Side-chain replacements in a nanobody against a Streptomyces SH3 domain-containing protein

The target is an SH3 domain-containing protein from Streptomyces: MTKRSRPAAAAGLALGAALSLLGTAGTAEAAPAGTNGHATTVQAHSNLRDAPRTNSRIWGTTTKVTEAGVECYTRGQRVTAGGYTTDVWYLGTVIDYDIGHIYNNVWMWGGNVNVGADPAPGIPAC

The starting binder is a nanobody, numbered sequentially along its chain: QVQLQESGGGLVQAGGSLRLSCAASGRTSSLNVMGWFRQAPGKEREFVAAVHLSFGFTYYADSVKGRFTISRDNAKNTVFLQMNSLKPEDTAVYYCAGLDPRITGLSLEDYLYWGKGTQVTVSS

A model of the two together, with the target as the first chain:
Amino acid sequence: MTKRSRPAAAAGLALGAALSLLGTAGTAEAAPAGTNGHATTVQAHSNLRDAPRTNSRIWGTTTKVTEAGVECYTRGQRVTAGGYTTDVWYLGTVIDYDIGHIYNNVWMWGGNVNVGADPAPGIPAC
Amino acid sequence: QVQLQESGGGLVQAGGSLRLSCAASGRTSSLNVMGWFRQAPGKEREFVAAVHLSFGFTYYADSVKGRFTISRDNAKNTVFLQMNSLKPEDTAVYYCAGLDPRITGLSLEDYLYWGKGTQVTVSS
Repeated sequence: MTKRSRPAAAAGLALGAALSLLGTAGTAEAAPAGTNGHATTVQAHSNLRDAPRTNSRIWGTTTKVTEAGVECYTRGQRVTAGGYTTDVWYLGTVIDYDIGHIYNNVWMWGGNVNVGADPAPGIPAC
Repeated sequence: QVQLQESGGGLVQAGGSLRLSCAASGRTSSLNVMGWFRQAPGKEREFVAAVHLSFGFTYYADSVKGRFTISRDNAKNTVFLQMNSLKPEDTAVYYCAGLDPRITGLSLEDYLYWGKGTQVTVSS
């Protein structure tokens, strides 16, 4: 169950500290049904990366609010987007059913992960 | 090496129910998602349902939503597919499949471990 009420505007940007408006989809309100433990969602237009920094490989980019399972967090690059700043990044799994992809072991910037606080209570440090 | 063994297939009349089981053995720490696929004669293998073993997320093909339920028993390393309101078009060989957590960017059809399949036949 997500505890975050952060707006859906916070997308990871490939060009660094660019405009926060790219990730504003307005569809970020639904938590996944049947979630357990650290189950949550990640915002639309979020980059799924191989490291907790914006200068890293992108495995894929979400097109809508997408189910995510979070295993742990770390403090990585501090990023500001959509009026929100955090250096917390989550490692987890994203399943994009619409395109039939599963992204294991991907890093997600905390501003894009709907877990309430960064770091979220109950999610361990890696 | 992971081994997957299906059971519970059989012949059932339309409108009936079956429950499939898939037991995983061997190096089961190599699995983070388990699921079911099916293949009818002359058709491509298609996704049916999956469950994430750590987080409990479930996913269903549109053709089975509301009729099939996937679940798991982690203590027994076993995944179940409860199939209700069966239709003749559900007739297929059902395969259990498993996904390795270290593989990034895979489609839901790129599972690494497969069972041998169990036949489900739904008569009208």

Every structure and every effect on binding here is a computational prediction, not a measurement.

What consequence does tryptophan in place of Leu106, in the binder's CDR3 loop, have for binding?

Result: Next to none is predicted. Leucine only grazes the target's His101 and Ile102, while the larger indole rests on its Trp59 instead, to no clear advantage. The starting design remains the running best.

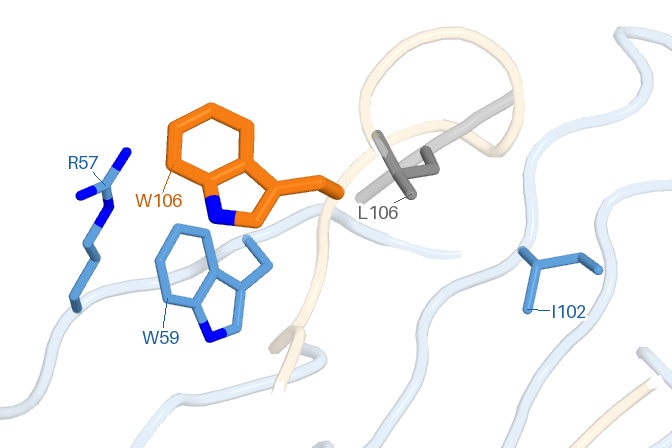
Tryptophan (orange) in place of Leu106 (gray), with target residues Arg57, Trp59 and Ile102 (blue). Each close-up shows one of several predicted models, with close polar atoms joined by dashes; the text follows the consensus of the predictions, so the two can differ.

Is the mutant with isoleucine in place of Phe57, in CDR2, going to bind worse?

Result: No, about equally in the prediction. The ring touches the target's Gly69; isoleucine, in a shifted pose, also meets its Gly37, His38 and Ala39. Touching more residues need not help, and the replacement is left behind.

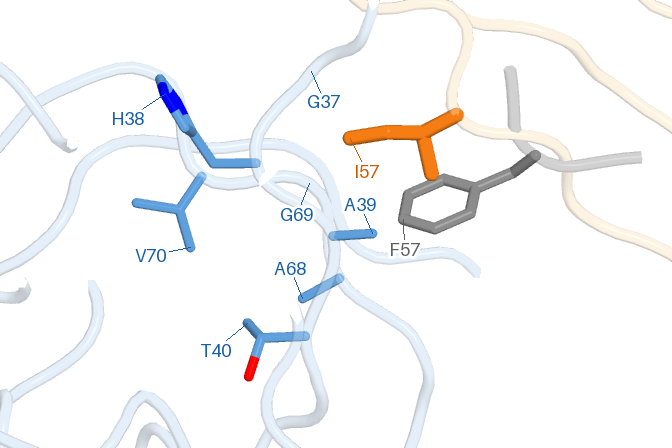
Isoleucine in place of Phe57, with target Gly37, His38, Ala39 and Gly69.

Is it true that serine in place of Tyr59 in CDR2, with methionine in place of Leu99 in CDR3, would leave binding unaffected?

Result: Yes, predicted binding is essentially unaffected. Serine keeps tyrosine's contact with target Tyr97 but loses target Ile95, while position 99 moves from the target's Ile102 to its Asn104. The pose shifts, the separate effects are unknown, and neither replacement is kept.

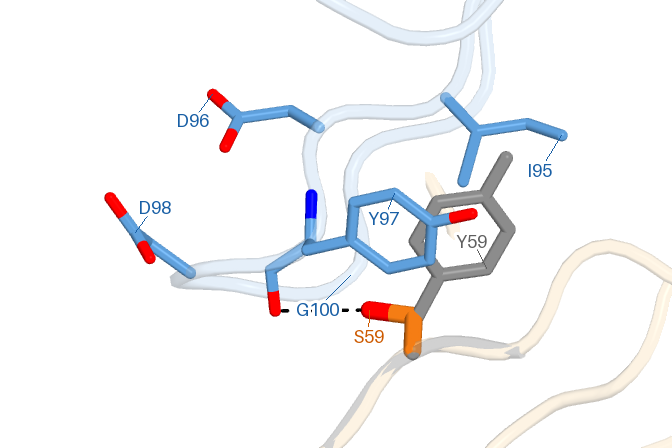
Serine in place of Tyr59, the old binder laid onto the new pose, with target Ile95 and Tyr97.

How would you rate alanine in place of Ser107, in the binder's CDR3?

Result: Most likely beneficial, with a large predicted gain. Serine scarcely reaches the target's His101 and Ile102, whereas alanine forms a backbone-to-backbone hydrogen bond with that Ile102, which binder Phe37 now touches too. Losing the hydroxyl may let the loop settle against this hydrophobic spot on a target strand. This mutant becomes the running best.

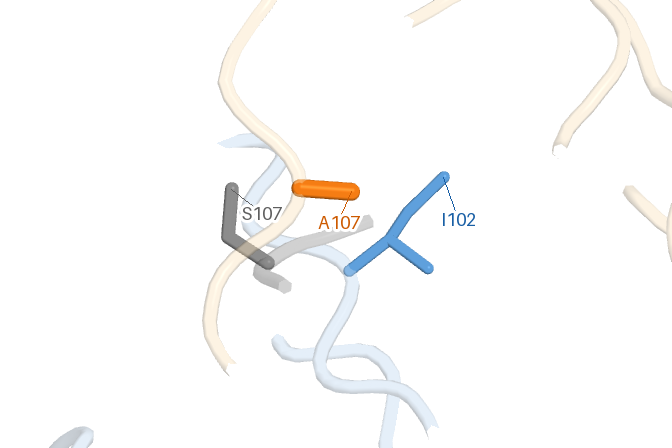
Alanine in place of Ser107, the old binder laid onto the new pose, with target Ile102.

Suppose the binder had threonine in place of Gly105, in CDR3. What would happen?

Result: Binding is predicted to weaken greatly. Glycine's backbone hydrogen-bonds to that of target Asn104, and the mutant cannot be placed reliably on the target. A branched side chain may crowd this close approach or resist the backbone shape it requires.

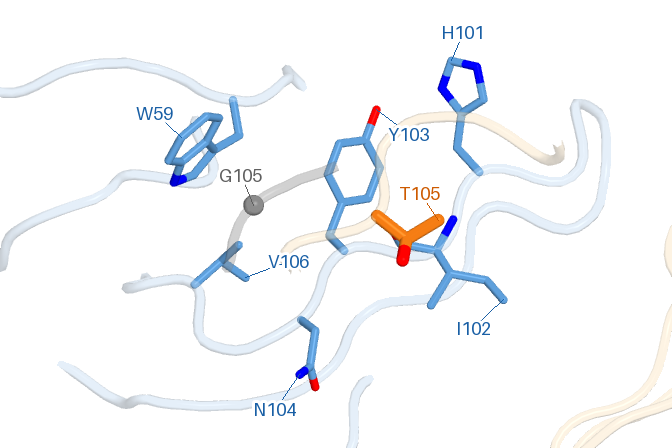
Threonine in place of Gly105, laid onto the earlier design's pose, with target Trp59, Tyr103 and Asn104.

What does proline in place of the binder's Leu106 do to binding?

Result: Predicted binding becomes much weaker. In the running best, leucine lies against the target's His101 and Tyr103; proline trades the histidine for target Trp59, and binder Phe37 and Tyr59 lose contacts. Proline's rigid ring may distort a stretch whose backbone bonds to the target on either side.

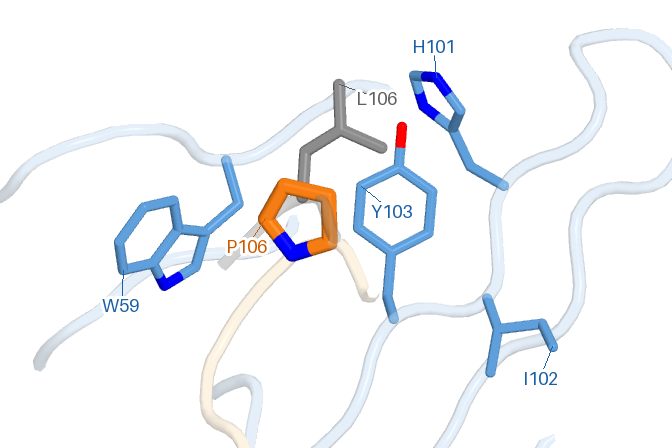
Proline in place of Leu106, with target Trp59, His101 and Tyr103.

Will a CDR3 mutant with serine in place of Thr104 and glutamate in place of Ala107 bind worse?

Result: Yes, far worse, by prediction. Serine keeps threonine's contact with target Trp59 but loses target Asn105. Glutamate gives up the backbone bond to target Ile102 and finds no lasting partner. A charge probably suits that hydrophobic spot poorly, though neither replacement can be blamed alone.

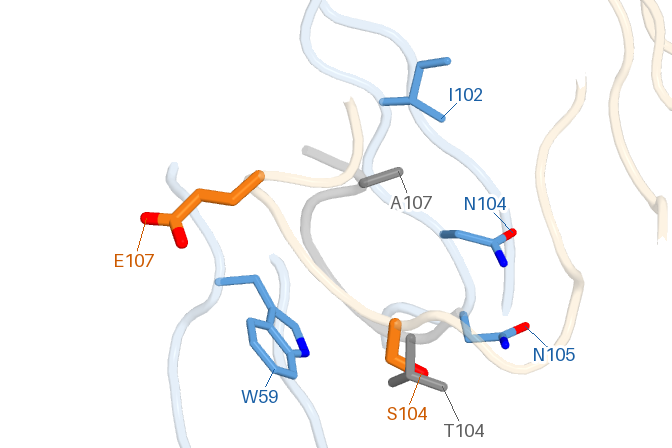
Serine in place of Thr104 and glutamate in place of Ala107, with target Trp59, Ile102 and Asn105.

Would threonine in place of the binder's Phe57 leave binding unaffected?

Result: No, predicted binding rises. The ring covers the target's His38, Ala39, Gly69 and Val70, while threonine touches only the alanine and glycine. Since isoleucine made no difference in the starting design, small size or polarity may matter, but the contacts do not explain the gain. Thr57 joins Ala107 in the running best.

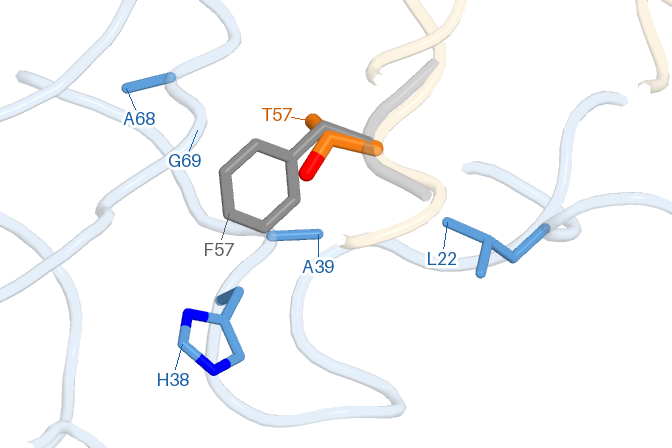
Threonine in place of Phe57, the old binder laid onto the new pose, with target His38, Ala39 and Gly69.

With Thr57 now in the binder, how would you rate proline in place of Leu106?

Result: Most likely harmful, with a large predicted loss. Proline again keeps target Tyr103 and exchanges the target's His101 for its Trp59. This time the other binder contacts survive, which suggests that the trouble lies within CDR3.

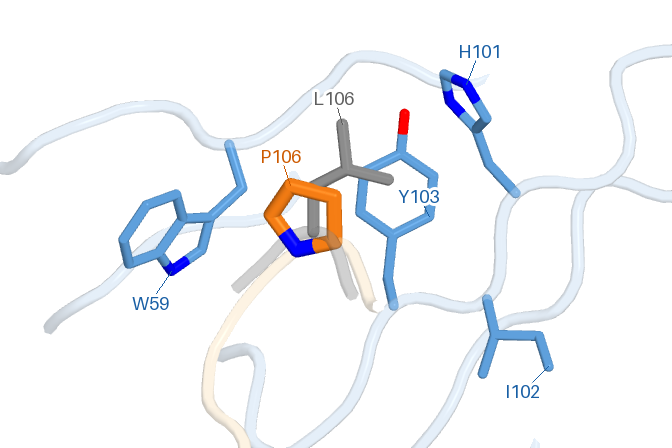
Proline in place of Leu106, with target Trp59, His101, Ile102 and Tyr103.

Suppose CDR3 carried leucine in place of Thr104. What would become of binding?

Result: It is expected to weaken. Both side chains rest on target Asn105, so the contacts leave the loss unexplained. Perhaps compact, polar threonine is a better neighbour for that amide.

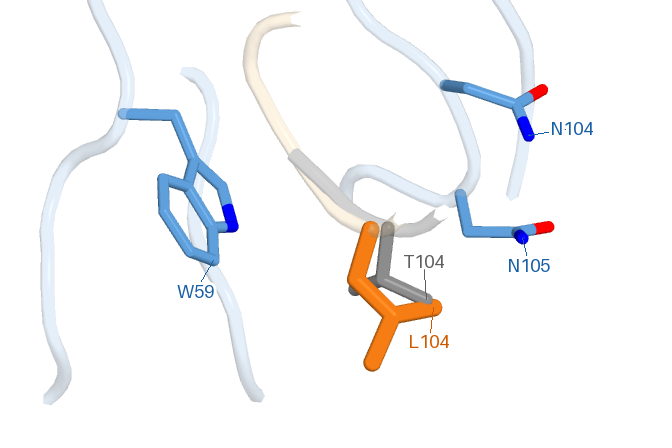
Leucine in place of Thr104, with target Trp59, Asn104 and Asn105.

What follows from tyrosine in place of Leu99 together with glutamine in place of Ile103, both in CDR3?

Result: Modelled binding becomes far weaker. In the running best, Leu99 leans on target Asn104, and the backbone of Ile103 bonds to the target's Asn104 and Asn105. The mutant has no dependable bound arrangement. Added bulk, added polarity or both could unsettle the loop.

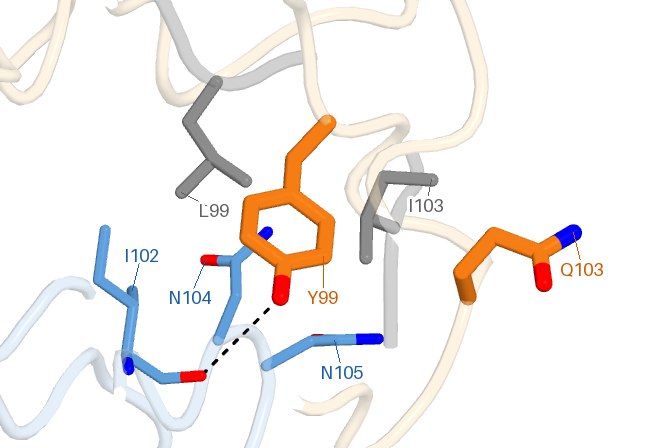
Tyrosine in place of Leu99 and glutamine in place of Ile103, with target Ile102, Asn104 and Asn105.

Is the mutant with asparagine in place of Leu106 going to bind worse?

Result: Yes, it is predicted to bind far worse. Asparagine retains target Tyr103 but not target His101, and binder Pro101 loses its backbone bond to target Asn104. A polar amide probably covers the two aromatic rings less well than leucine does.

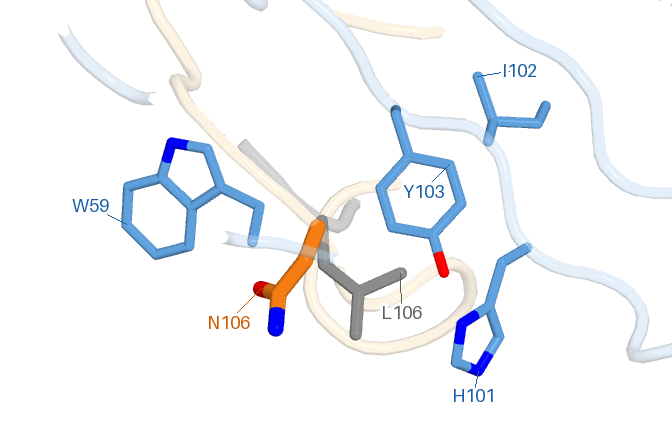
Asparagine in place of Leu106, with target His101 and Tyr103.

Is it true that glutamate in place of the binder's Tyr59 would make no difference?

Result: No, predicted binding drops. Tyrosine now lies on the target's Glu67 and Ile95 and hydrogen-bonds to the backbone of its Gly69 and Thr93. Glutamate touches target Ile95 and Tyr97 but loses those bonds, and its negative charge sits near target Glu67, which probably repels it.

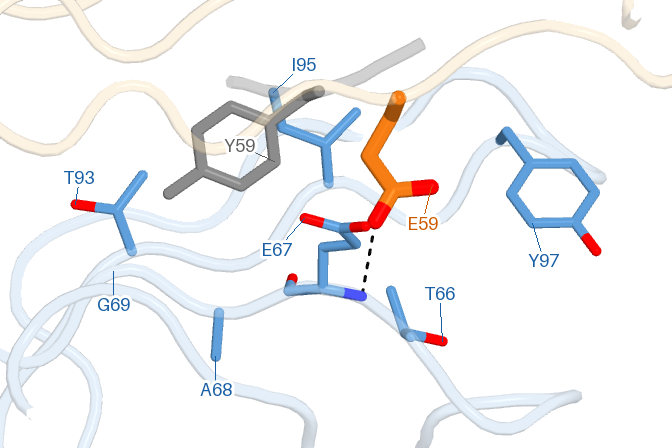
Glutamate in place of Tyr59, with target Glu67, Gly69, Thr93, Ile95 and Tyr97.

How would you rate methionine in place of the binder's Tyr59?

Result: Very harmful, according to the prediction. Of tyrosine's partners, only target Ile95 remains. Methionine is uncharged, so losing the ring and its hydrogen bonds seems costly in itself. Serine was tolerated earlier, but in a double mutant of a design where tyrosine had not formed those bonds.

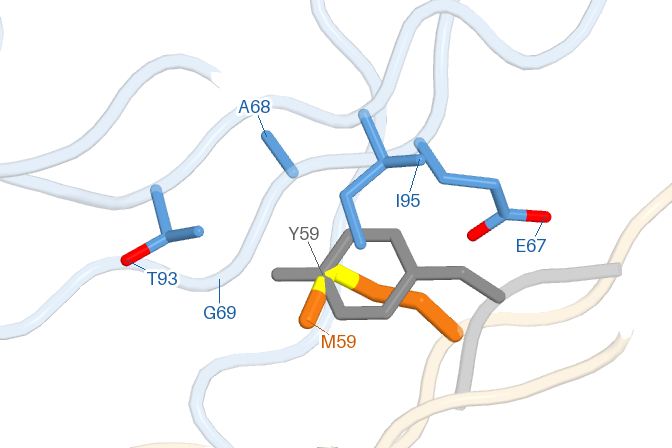
Methionine in place of Tyr59, with target Glu67, Gly69, Thr93 and Ile95.

Suppose the binder had glycine in place of Asp100, in CDR3. How would binding respond?

Result: It is expected to weaken sharply. Aspartate only brushes target Asn104, and glycine holds no stable contact. Yet binder Pro101 loses its backbone bond to that asparagine, and binder Asp62 lets go of target Tyr97. Aspartate may support a loop shape that flexible glycine cannot maintain.

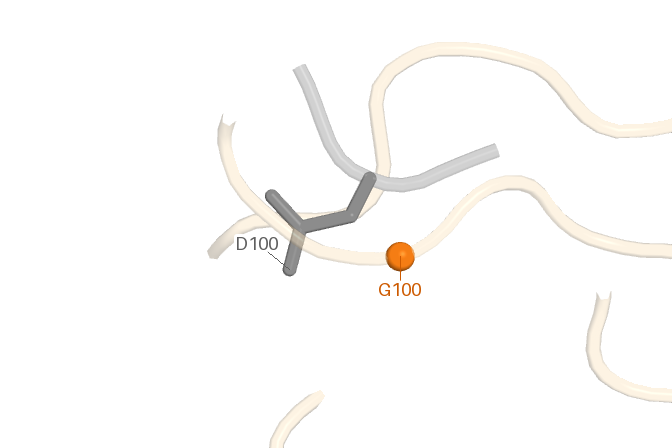
Glycine in place of Asp100, with no target residue near enough to be drawn.

What consequence does valine in place of the binder's Leu106 have?

Result: Computed binding becomes weaker, though less so than with proline or asparagine. Valine still meets the target's His101 and Tyr103, while target Ile102 loses binder Phe37 and gains binder Leu112. Hydrophobicity seems to preserve part of the fit, with leucine's extra reach perhaps supplying the rest.

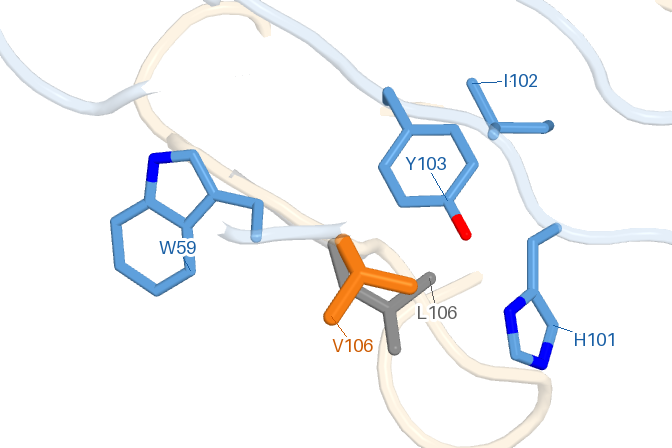
Valine in place of Leu106, with target His101, Ile102 and Tyr103.

Will a CDR2 mutant with leucine in place of Phe55 and leucine in place of Thr58 bind worse?

Result: No, it is predicted to bind better. Leu55 gives up a backbone bond to target Asn36, keeps the target's His38 and Glu71, and adds its Gly69 and Val70. Where Thr58 skimmed target Glu67, Leu58 rests on target Pro32. Better nonpolar packing is a plausible reason, though the credit cannot be divided. Both replacements enter the running best.

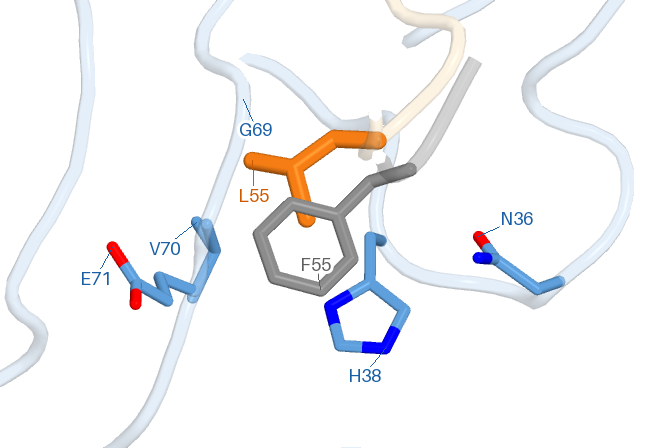
Leucine in place of Phe55, with target Asn36, His38, Gly69, Val70 and Glu71.

The best design overall carries Leu55, Thr57, Leu58 and Ala107, and is predicted to bind far better than the start, through a confidently modelled interface: QVQLQESGGGLVQAGGSLRLSCAASGRTSSLNVMGWFRQAPGKEREFVAAVHLSLGTLYYADSVKGRFTISRDNAKNTVFLQMNSLKPEDTAVYYCAGLDPRITGLALEDYLYWGKGTQVTVSS

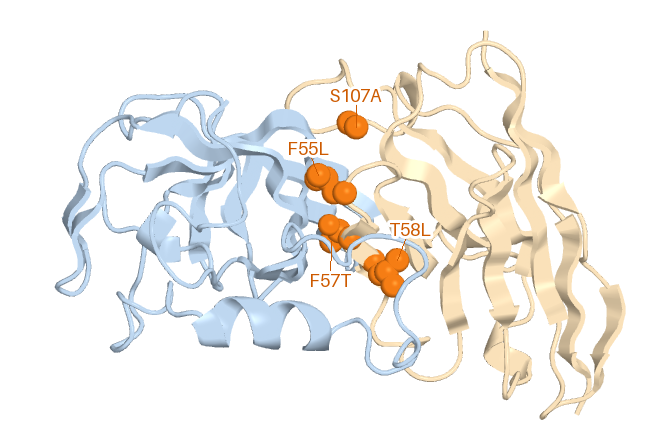
The final complex, with the target pale blue, the binder pale orange and side chains that differ from the start as orange spheres.

What, then, does this target want? The predictions favor a CDR3 whose backbone bonds to the target strand running from Ile102 to Asn105, through binder Pro101, Ile103, Gly105 and Ala107. In that loop they favor glycine at 105, small nonpolar alanine at 107, threonine at 104, leucine at 106 against the target's His101 and Tyr103, and aspartate at 100 despite its slight contact.

In CDR2 they favor tyrosine at 59, for both packing and hydrogen bonds, small threonine at 57 beside the target's Ala39 and Gly69, and leucines at 55 and 58, judged only as a pair.

They disfavor proline or shorter side chains at binder position 106, threonine at 105, leucine at 104, glycine at 100, and glutamate or methionine at 59. Serine at 104 with glutamate at 107, and tyrosine at 99 with glutamine at 103, are disfavored as combinations.